Biochemist: The target is the head-tail adaptor protein from Pediococcus: MKGINYSRLDFKIELGNQELTNKVNPNTGERVSDFVAKRKIWAAQWSFTVNQNLSLQGLGIKNAVGFVIRHKSLIEQYTYVKYGSELYRIQNIDVDDGSQSNGFDLITCTKEVINHA

The starting antibody Fv, with heavy (HC) and light (LC) chains each numbered sequentially, is: VH: QVQLVQSGAEVKKPGSSVKVSCKASGGTFSNYAISWVRQAPGQGLEWMGGILLYLDATNYAQKFQGRVTITADESTSTAYMELSSLRSEDTAVYYCARHNMGFGPPGSSGGFDLGIWGQGTTVTVSS VL: QSALTQPASVSASPGQSITISCTGTSSDIGRLNLVSWYQQHPGKAPKLLIFDVNKRPSGVSHRFSGSKSGNTASLTISGLQAEDEADYYCASSTFTMRLVFGTGTKVTVL

In silico complex, binder last:
Amino acid sequence: MKGINYSRLDFKIELGNQELTNKVNPNTGERVSDFVAKRKIWAAQWSFTVNQNLSLQGLGIKNAVGFVIRHKSLIEQYTYVKYGSELYRIQNIDVDDGSQSNGFDLITCTKEVINHA
Amino acid sequence: QVQLVQSGAEVKKPGSSVKVSCKASGGTFSNYAISWVRQAPGQGLEWMGGILLYLDATNYAQKFQGRVTITADESTSTAYMELSSLRSEDTAVYYCARHNMGFGPPGSSGGFDLGIWGQGTTVTVSS
Amino acid sequence: QSALTQPASVSASPGQSITISCTGTSSDIGRLNLVSWYQQHPGKAPKLLIFDVNKRPSGVSHRFSGSKSGNTASLTISGLQAEDEADYYCASSTFTMRLVFGTGTKVTVL
């Protein structure tokens, strides 16, 4: 019987949200938001085809990146993925909704464009 | 060239189980996904479930939840589908099929189209 | 999990073109799901004809083409030949391996 093979999910990603910090923007007086990791999980990259990317662009999702993970409950509450120095906005999660012993989820993301000005 | 060779026809009684095998020859097995699809006489194709070997993951159609178990043995390049609590309406031809493109490292293109099919296994359920 | 809707049958004369529709919902065909088409002759296993909406595997005739608009995928067979007489199935998939087949279309060459 084959068990779980975590070596095929060969890098880690962080799931979390943007949360207010104690830092204050000196020009506006408002508190600054930053990414706060809530979970760190093993992942693999899903490679979208040209046709898949064209369909995503038709929905306003450009330059999509896919992450495949072992099925996890309660991941729908997160809106961001961090991988290395890059922050990604979660656009969709295809969750395995069947009662299976070995399932996975697909997280479709776009690279977050950070406003420099 | 990859071929999927399935086990022979089976005649079963209601309430019993059947286990159909699907052996891959002439190629790699471990980086692909295998699905099981059935076709009752005079009817269309019906996806039952599959196993994604790269991630050791399984998915089943809701209709078959609790009755179907899909497994694989990488050392023999063989996938298995077991259907329990058989009924007369489970009489069908059962196909295994390999997905054309599996998951891979970054830059790989994945998909779930069924590129290679086994010859089919007839399962007859009668009293 | 409902089957995708296809016409039960389509017929045409040799040399003509036919189009088979495959209608689903925004949850399958209309989503980011992959679309594929399969040909099945009597007593034979299905054969992949089209994948990724409009791509042909090596060895499949250029007479077969695919497209998708909204919740409907289409298979077109141009220059219809006697050997095209078969059953045709569409399928959609999710990124989680799940597949939904269409109801099937019998093509008759007159």

Structural biologist: Every structure and binding effect we discuss is computed rather than measured.

Biochemist: Does the HC Leu55Tyr variant represent a predicted improvement in binding?

Structural biologist: No, a regression. This CDR-H2 position gains an aromatic ring and a hydroxyl, but neither version is placed reliably on the target, so the cause is unclear.

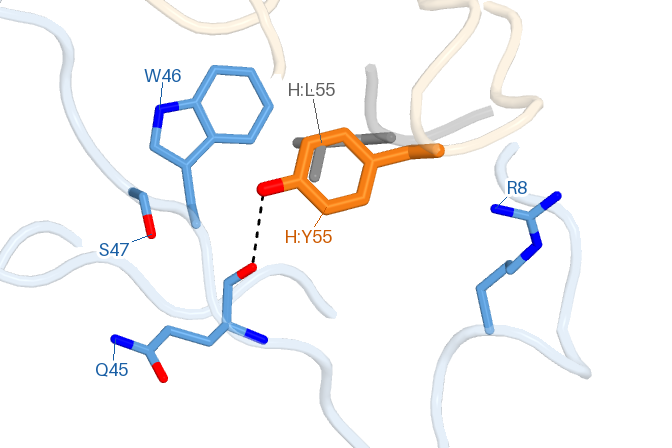
HC Leu55Tyr near target Arg8 and Trp46, with the old binder overlaid on the new pose; old side chains are gray, new ones orange and target residues blue. In every panel, a dashed line is a polar contact in that particular model; only those that persist from model to model count as bonds in the text.

Biochemist: I'm curious whether HC Tyr54Asp + HC Asn59Glu leaves the target bound more firmly than the parent sequence does.

Structural biologist: No, less firmly, by prediction. Both changes add negative charge to CDR-H2, though without a dependable pose I can't tie that to any contact.

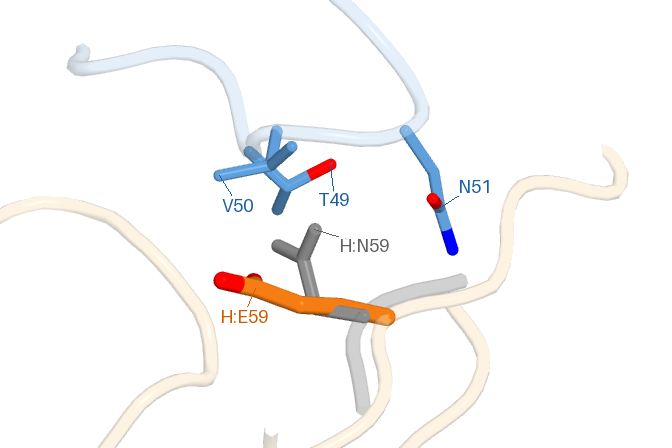
HC Asn59Glu near target Thr49, Val50 and Asn51, with the old binder overlaid on the new pose.

Biochemist: True or false: HC Asp56Trp + LC Thr96Arg would favor binding.

Structural biologist: False; it is predicted to disfavor binding. CDR-H2 trades an acid for a bulky ring and CDR-L3 gains a positive charge. The docking is uncertain, and either change could be responsible.

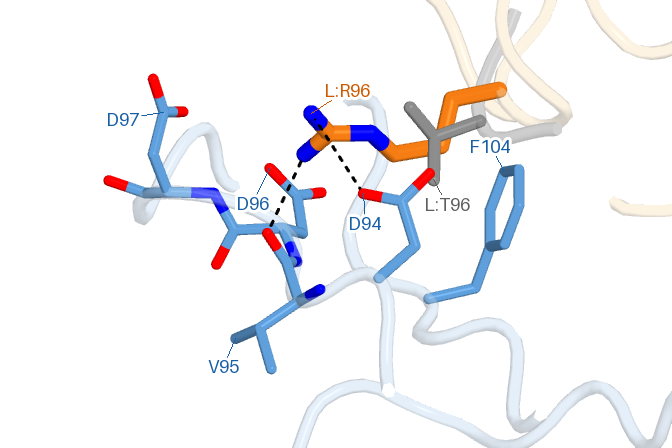
LC Thr96Arg with target Asp94, Asp96 and Phe104.

Biochemist: Would you expect HC Tyr54Leu + LC Arg31Phe to loosen the binder's hold?

Structural biologist: Yes, the modelled hold loosens. CDR-H2 loses an aromatic ring and CDR-L1 a positive charge, with no trustworthy geometry to show which matters.

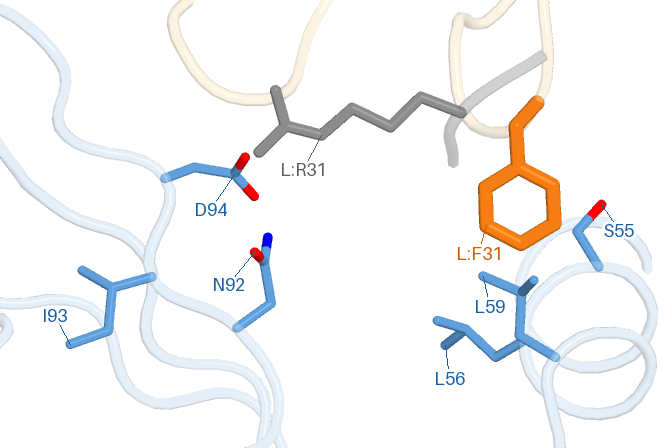
LC Arg31Phe with target Leu56, Asn92 and Asp94.

Biochemist: Is HC Leu53Glu an improvement?

Structural biologist: No, a predicted regression. A carboxylate may suit this CDR-H2 site less than a hydrophobic side chain does, but that inference rests on chemistry alone.

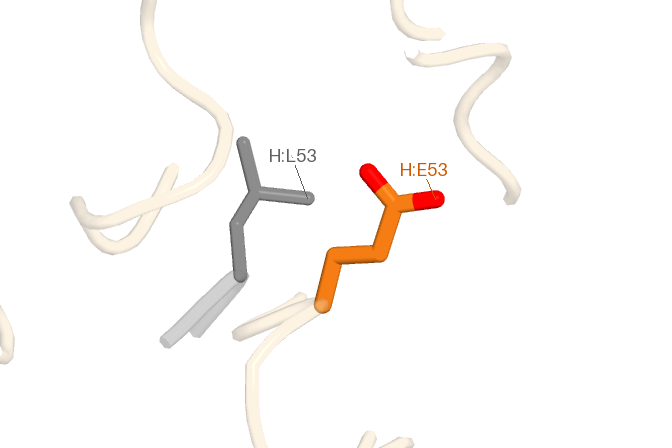
HC Leu53Glu, with the old binder overlaid on the new pose and no target residue close enough to draw.

Biochemist: Does LC Arg98Ser leave the target bound more firmly?

Structural biologist: No, about as firmly in the prediction, so the arginine stays. The CDR-L3 serine finds no lasting partner on the target, and the parent sequence's pose is too uncertain for comparison.

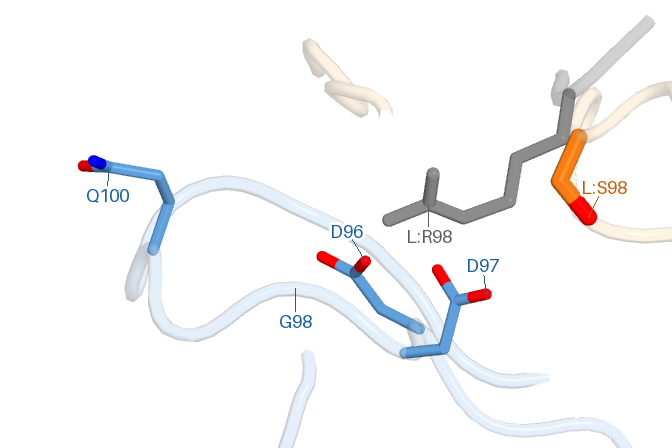
LC Arg98Ser with target Asp96, Asp97 and Gln100.

Biochemist: True or false: HC Leu52Val + HC Asp56Pro would favor binding.

Structural biologist: False; computed binding is essentially unaffected. Valine shortens one CDR-H2 side chain and proline restricts the backbone, yet the binder's placement remains unresolved. We still have the starting sequence.

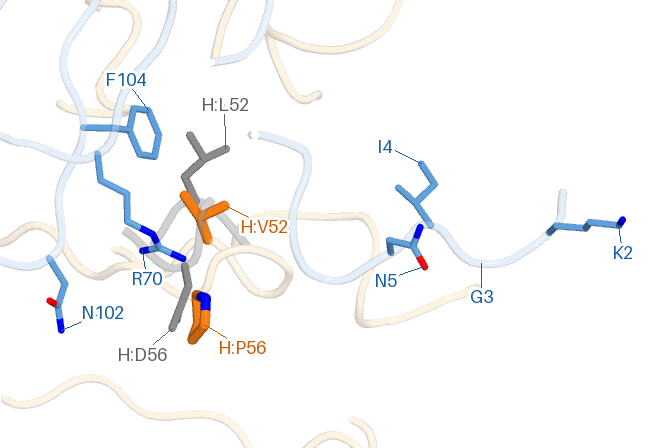
HC Leu52Val + HC Asp56Pro with target Ile4, Arg70 and Phe104.

Biochemist: Would you expect HC Leu55Phe + HC Ala57Leu to loosen the hold?

Structural biologist: No, the predicted hold tightens, and this becomes the parent sequence. A credible pose now emerges. HC Phe55 rests against target Arg8, Leu9 and Ala44, while HC Leu57 meets target Arg70 and Phe104. The larger hydrophobic side chains plausibly cover these nonpolar surfaces, including the arginines' aliphatic stems. Since tyrosine alone at HC 55 fares worse, either its hydroxyl is unwelcome or HC Leu57 supplies much of the gain.

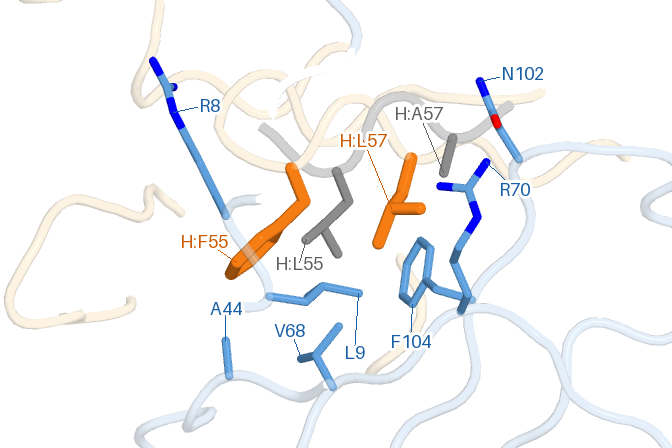
HC Leu55Phe + HC Ala57Leu with target Arg8, Leu9, Ala44, Arg70 and Phe104.

Biochemist: Does LC Phe95Val improve on that parent sequence?

Structural biologist: No, it is a large predicted regression. The CDR-L3 phenylalanine nestles among target Phe48, Gln52, Leu56 and Leu106, and with valine the pose becomes unreliable. Valine is hydrophobic too, but probably too short to span this mostly nonpolar patch.

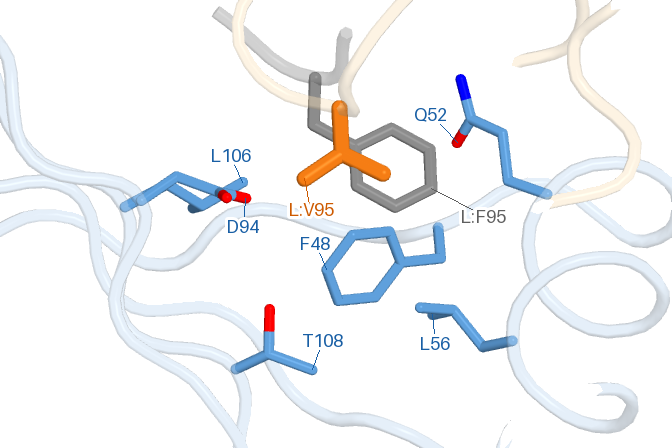
LC Phe95Val with target Phe48, Gln52, Leu56 and Leu106.

Biochemist: I'm curious whether HC Asp56Asn holds the target more firmly.

Structural biologist: No, about as firmly, as modelled, and it isn't kept. Aspartate lies against target Ile4, whereas asparagine only grazes target Gly3 and Asn102. The negative charge seems to contribute little here.

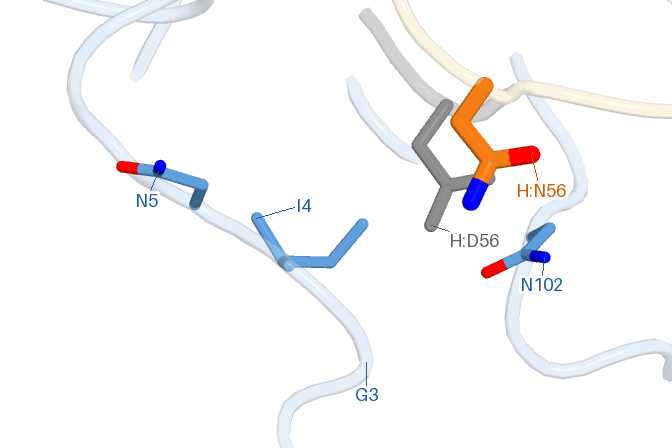
HC Asp56Asn with target Gly3, Ile4 and Asn102.

Biochemist: True or false: HC Asp56Glu + LC Asn33Gln would favor binding.

Structural biologist: False; predicted binding stays about level, and the parent sequence stands. Each side chain grows by one methylene. HC 56 loses its contact with target Ile4, and LC 33, in CDR-L1, loses both packing and a backbone hydrogen bond with target Ser55. Neither finds a stable replacement, suggesting that those contacts are dispensable.

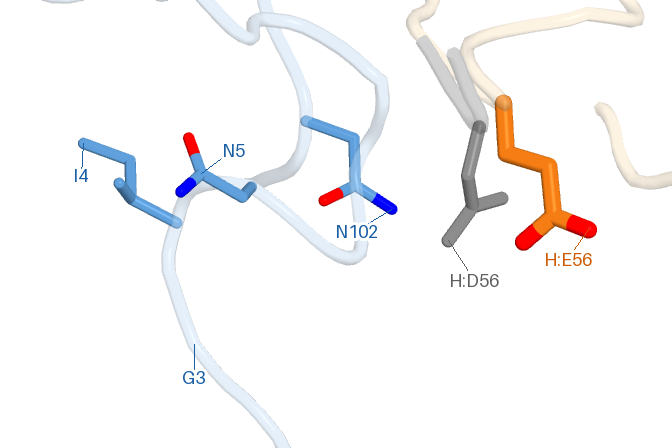
HC Asp56Glu with target Gly3, Ile4 and Asn102.

Biochemist: Would HC Asn59Ile + HC Met101Arg loosen the hold?

Structural biologist: Yes, the computed hold loosens greatly. HC Asn59 sits against target Asp96 and Phe104 and hydrogen-bonds to the latter's backbone, which isoleucine's side chain cannot do. HC Met101, in CDR-H3, merely brushes target Trp46. The variant has no convincing pose; I suspect the lost hydrogen bond, but the new arginine could also be responsible.

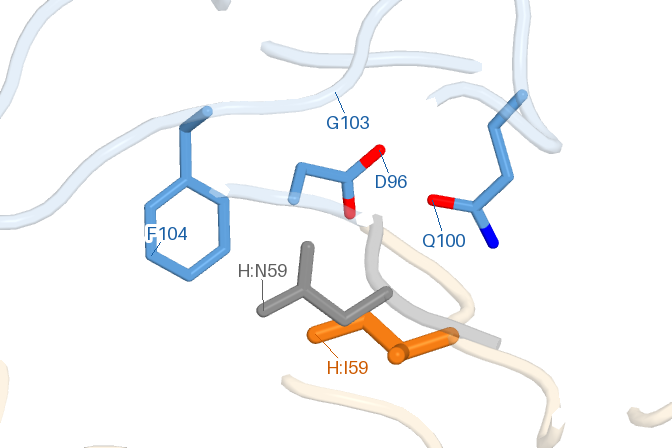
HC Asn59Ile with target Asp96, Gly103 and Phe104.

Biochemist: Does HC Asp56Phe represent an improvement?

Structural biologist: No; predicted binding is neither better nor worse, so aspartate remains. The ring leans on target Tyr6 in place of Ile4, while HC Thr58 loses its backbone-to-backbone hydrogen bond with target Gly103. Gain and loss may cancel.

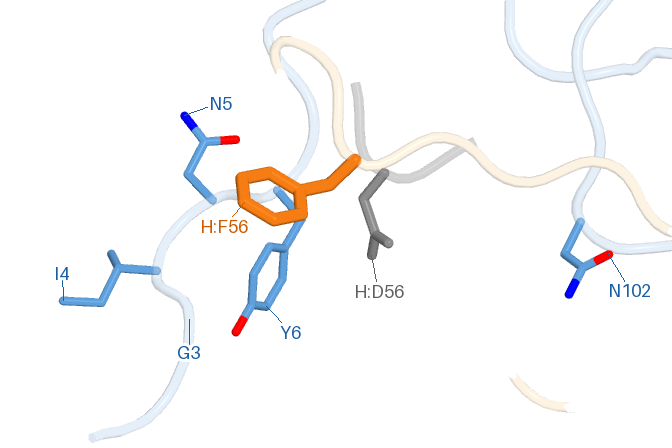
HC Asp56Phe with target Ile4 and Tyr6.

Biochemist: Does HC Tyr54Lys + HC Ser109Gly leave the target bound more firmly?

Structural biologist: No, less firmly, according to the prediction. HC Tyr54 lies along target Arg8 and makes a backbone hydrogen bond to it, while HC Ser109, in CDR-H3, bonds to the backbone of target Ser47. The variant cannot be placed with confidence. Lysine may repel the arginine, and glycine removes the bonding hydroxyl, but I can't separate the effects.

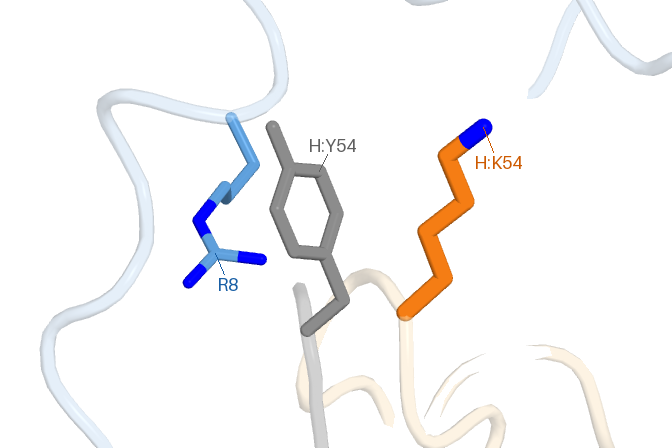
HC Tyr54Lys with target Arg8.

Biochemist: True or false: relative to the parent sequence, HC Gly110Met would favor binding.

Structural biologist: True, as predicted, and the change is carried forward. The glycine's backbone hydrogen bond to target Gln52 gives way to light methionine contacts with target Thr49 and Gln52, and HC Phe112 now settles against that glutamine. The benefit may therefore come indirectly, through how CDR-H3 sits.

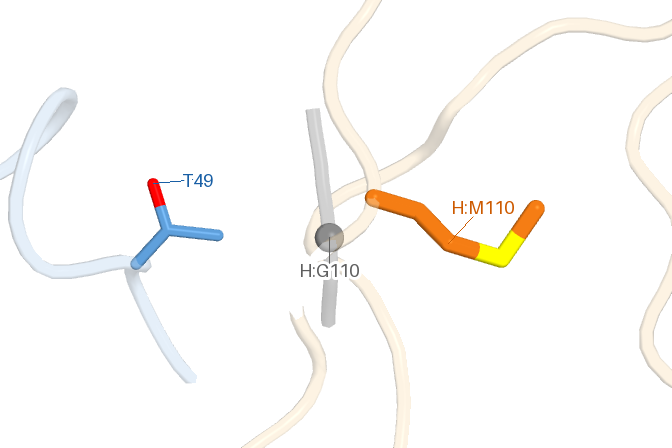
HC Gly110Met with target Thr49.

Biochemist: Would you expect HC Phe103Thr + LC Ile29Val to loosen the hold?

Structural biologist: No, the modelled hold tightens, and both changes join the parent sequence. Neither position, in CDR-H3 and CDR-L1 respectively, consistently touches the target before or after, and HC Leu57 loses its contact with target Arg70. The contacts don't explain this gain.

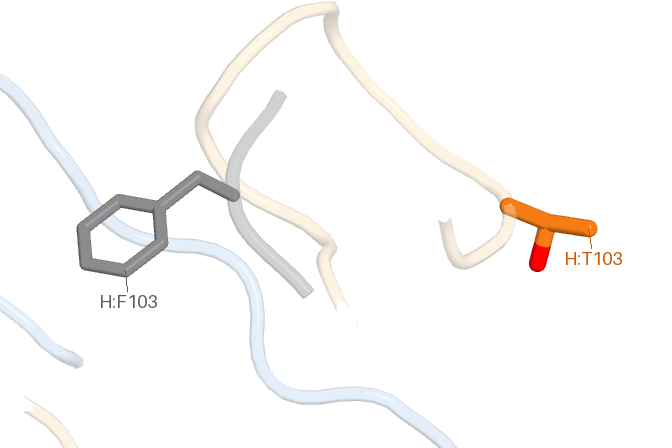
HC Phe103Thr, with the old binder overlaid on the new pose and no target residue close enough to draw.

Biochemist: Is HC Tyr54Val an improvement?

Structural biologist: No, a large predicted regression. Tyrosine's packing against target Arg8 is replaced by a backbone hydrogen bond, and HC Leu57 regains target Arg70. Neither appears to compensate for losing the ring, whose broad face probably suits an arginine much better than a short, branched side chain does.

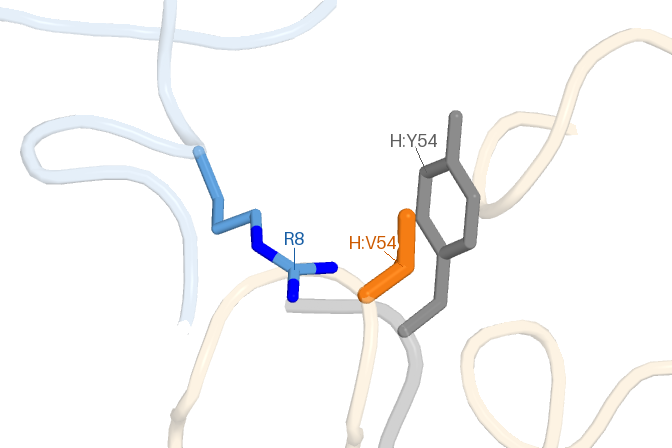
HC Tyr54Val with target Arg8.

Biochemist: Which design comes out best overall?

Structural biologist: The one carrying HC Leu55Phe + HC Ala57Leu + HC Phe103Thr + HC Gly110Met + LC Ile29Val. Its predicted binding is far better than the starting design's, with moderate confidence in the interface. Its sequence is: VH: QVQLVQSGAEVKKPGSSVKVSCKASGGTFSNYAISWVRQAPGQGLEWMGGILLYFDLTNYAQKFQGRVTITADESTSTAYMELSSLRSEDTAVYYCARHNMGTGPPGSSMGFDLGIWGQGTTVTVSS VL: QSALTQPASVSASPGQSITISCTGTSSDVGRLNLVSWYQQHPGKAPKLLIFDVNKRPSGVSHRFSGSKSGNTASLTISGLQAEDEADYYCASSTFTMRLVFGTGTKVTVL

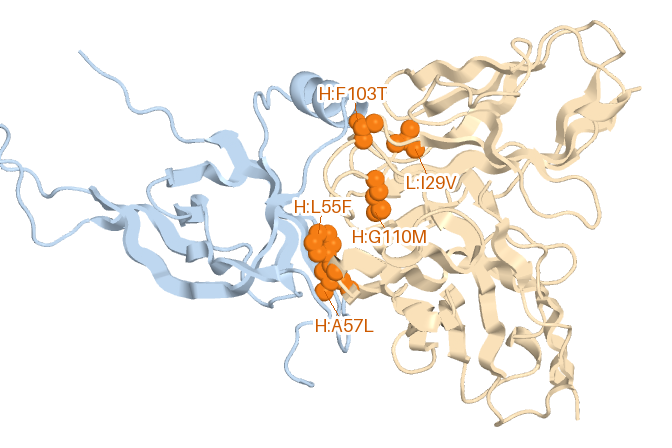
The whole final complex, with the target pale blue, the binder pale orange and side chains that differ from the start as orange spheres.

Biochemist: What does this target want from a binder?

Structural biologist: The predictions favor aromatic rings at two sites: LC Phe95 against target Phe48, Leu56 and Leu106, and HC Tyr54 against target Arg8. They also favor the hydrophobic pair of HC Phe55, beside target Leu9, Ala44 and Val68, and HC Leu57, which joins HC Leu52, LC Thr96 and LC Met97 around target Phe104.

Polar contacts complete the modelled interface. HC Thr58 and HC Asn59 hydrogen-bond to the target backbone from Ser101 to Phe104, and HC Ser108 pairs backbones with target Ser47. In the final model, HC Met110 lies against target Trp46 and makes a backbone hydrogen bond to target Gln52, which HC Phe112 also touches. LC Arg31 and LC Arg98 form salt bridges with target Asp94 and Asp96 respectively, although replacing LC Arg98 makes little difference in the starting design.

HC 56 accepts several chemistries without reward. The predictions argue against glutamate at HC 53, tyrosine at HC 55 and, more tentatively, replacing HC Asn59. Above all, they disfavor shrinking LC Phe95 or HC Tyr54 to valine.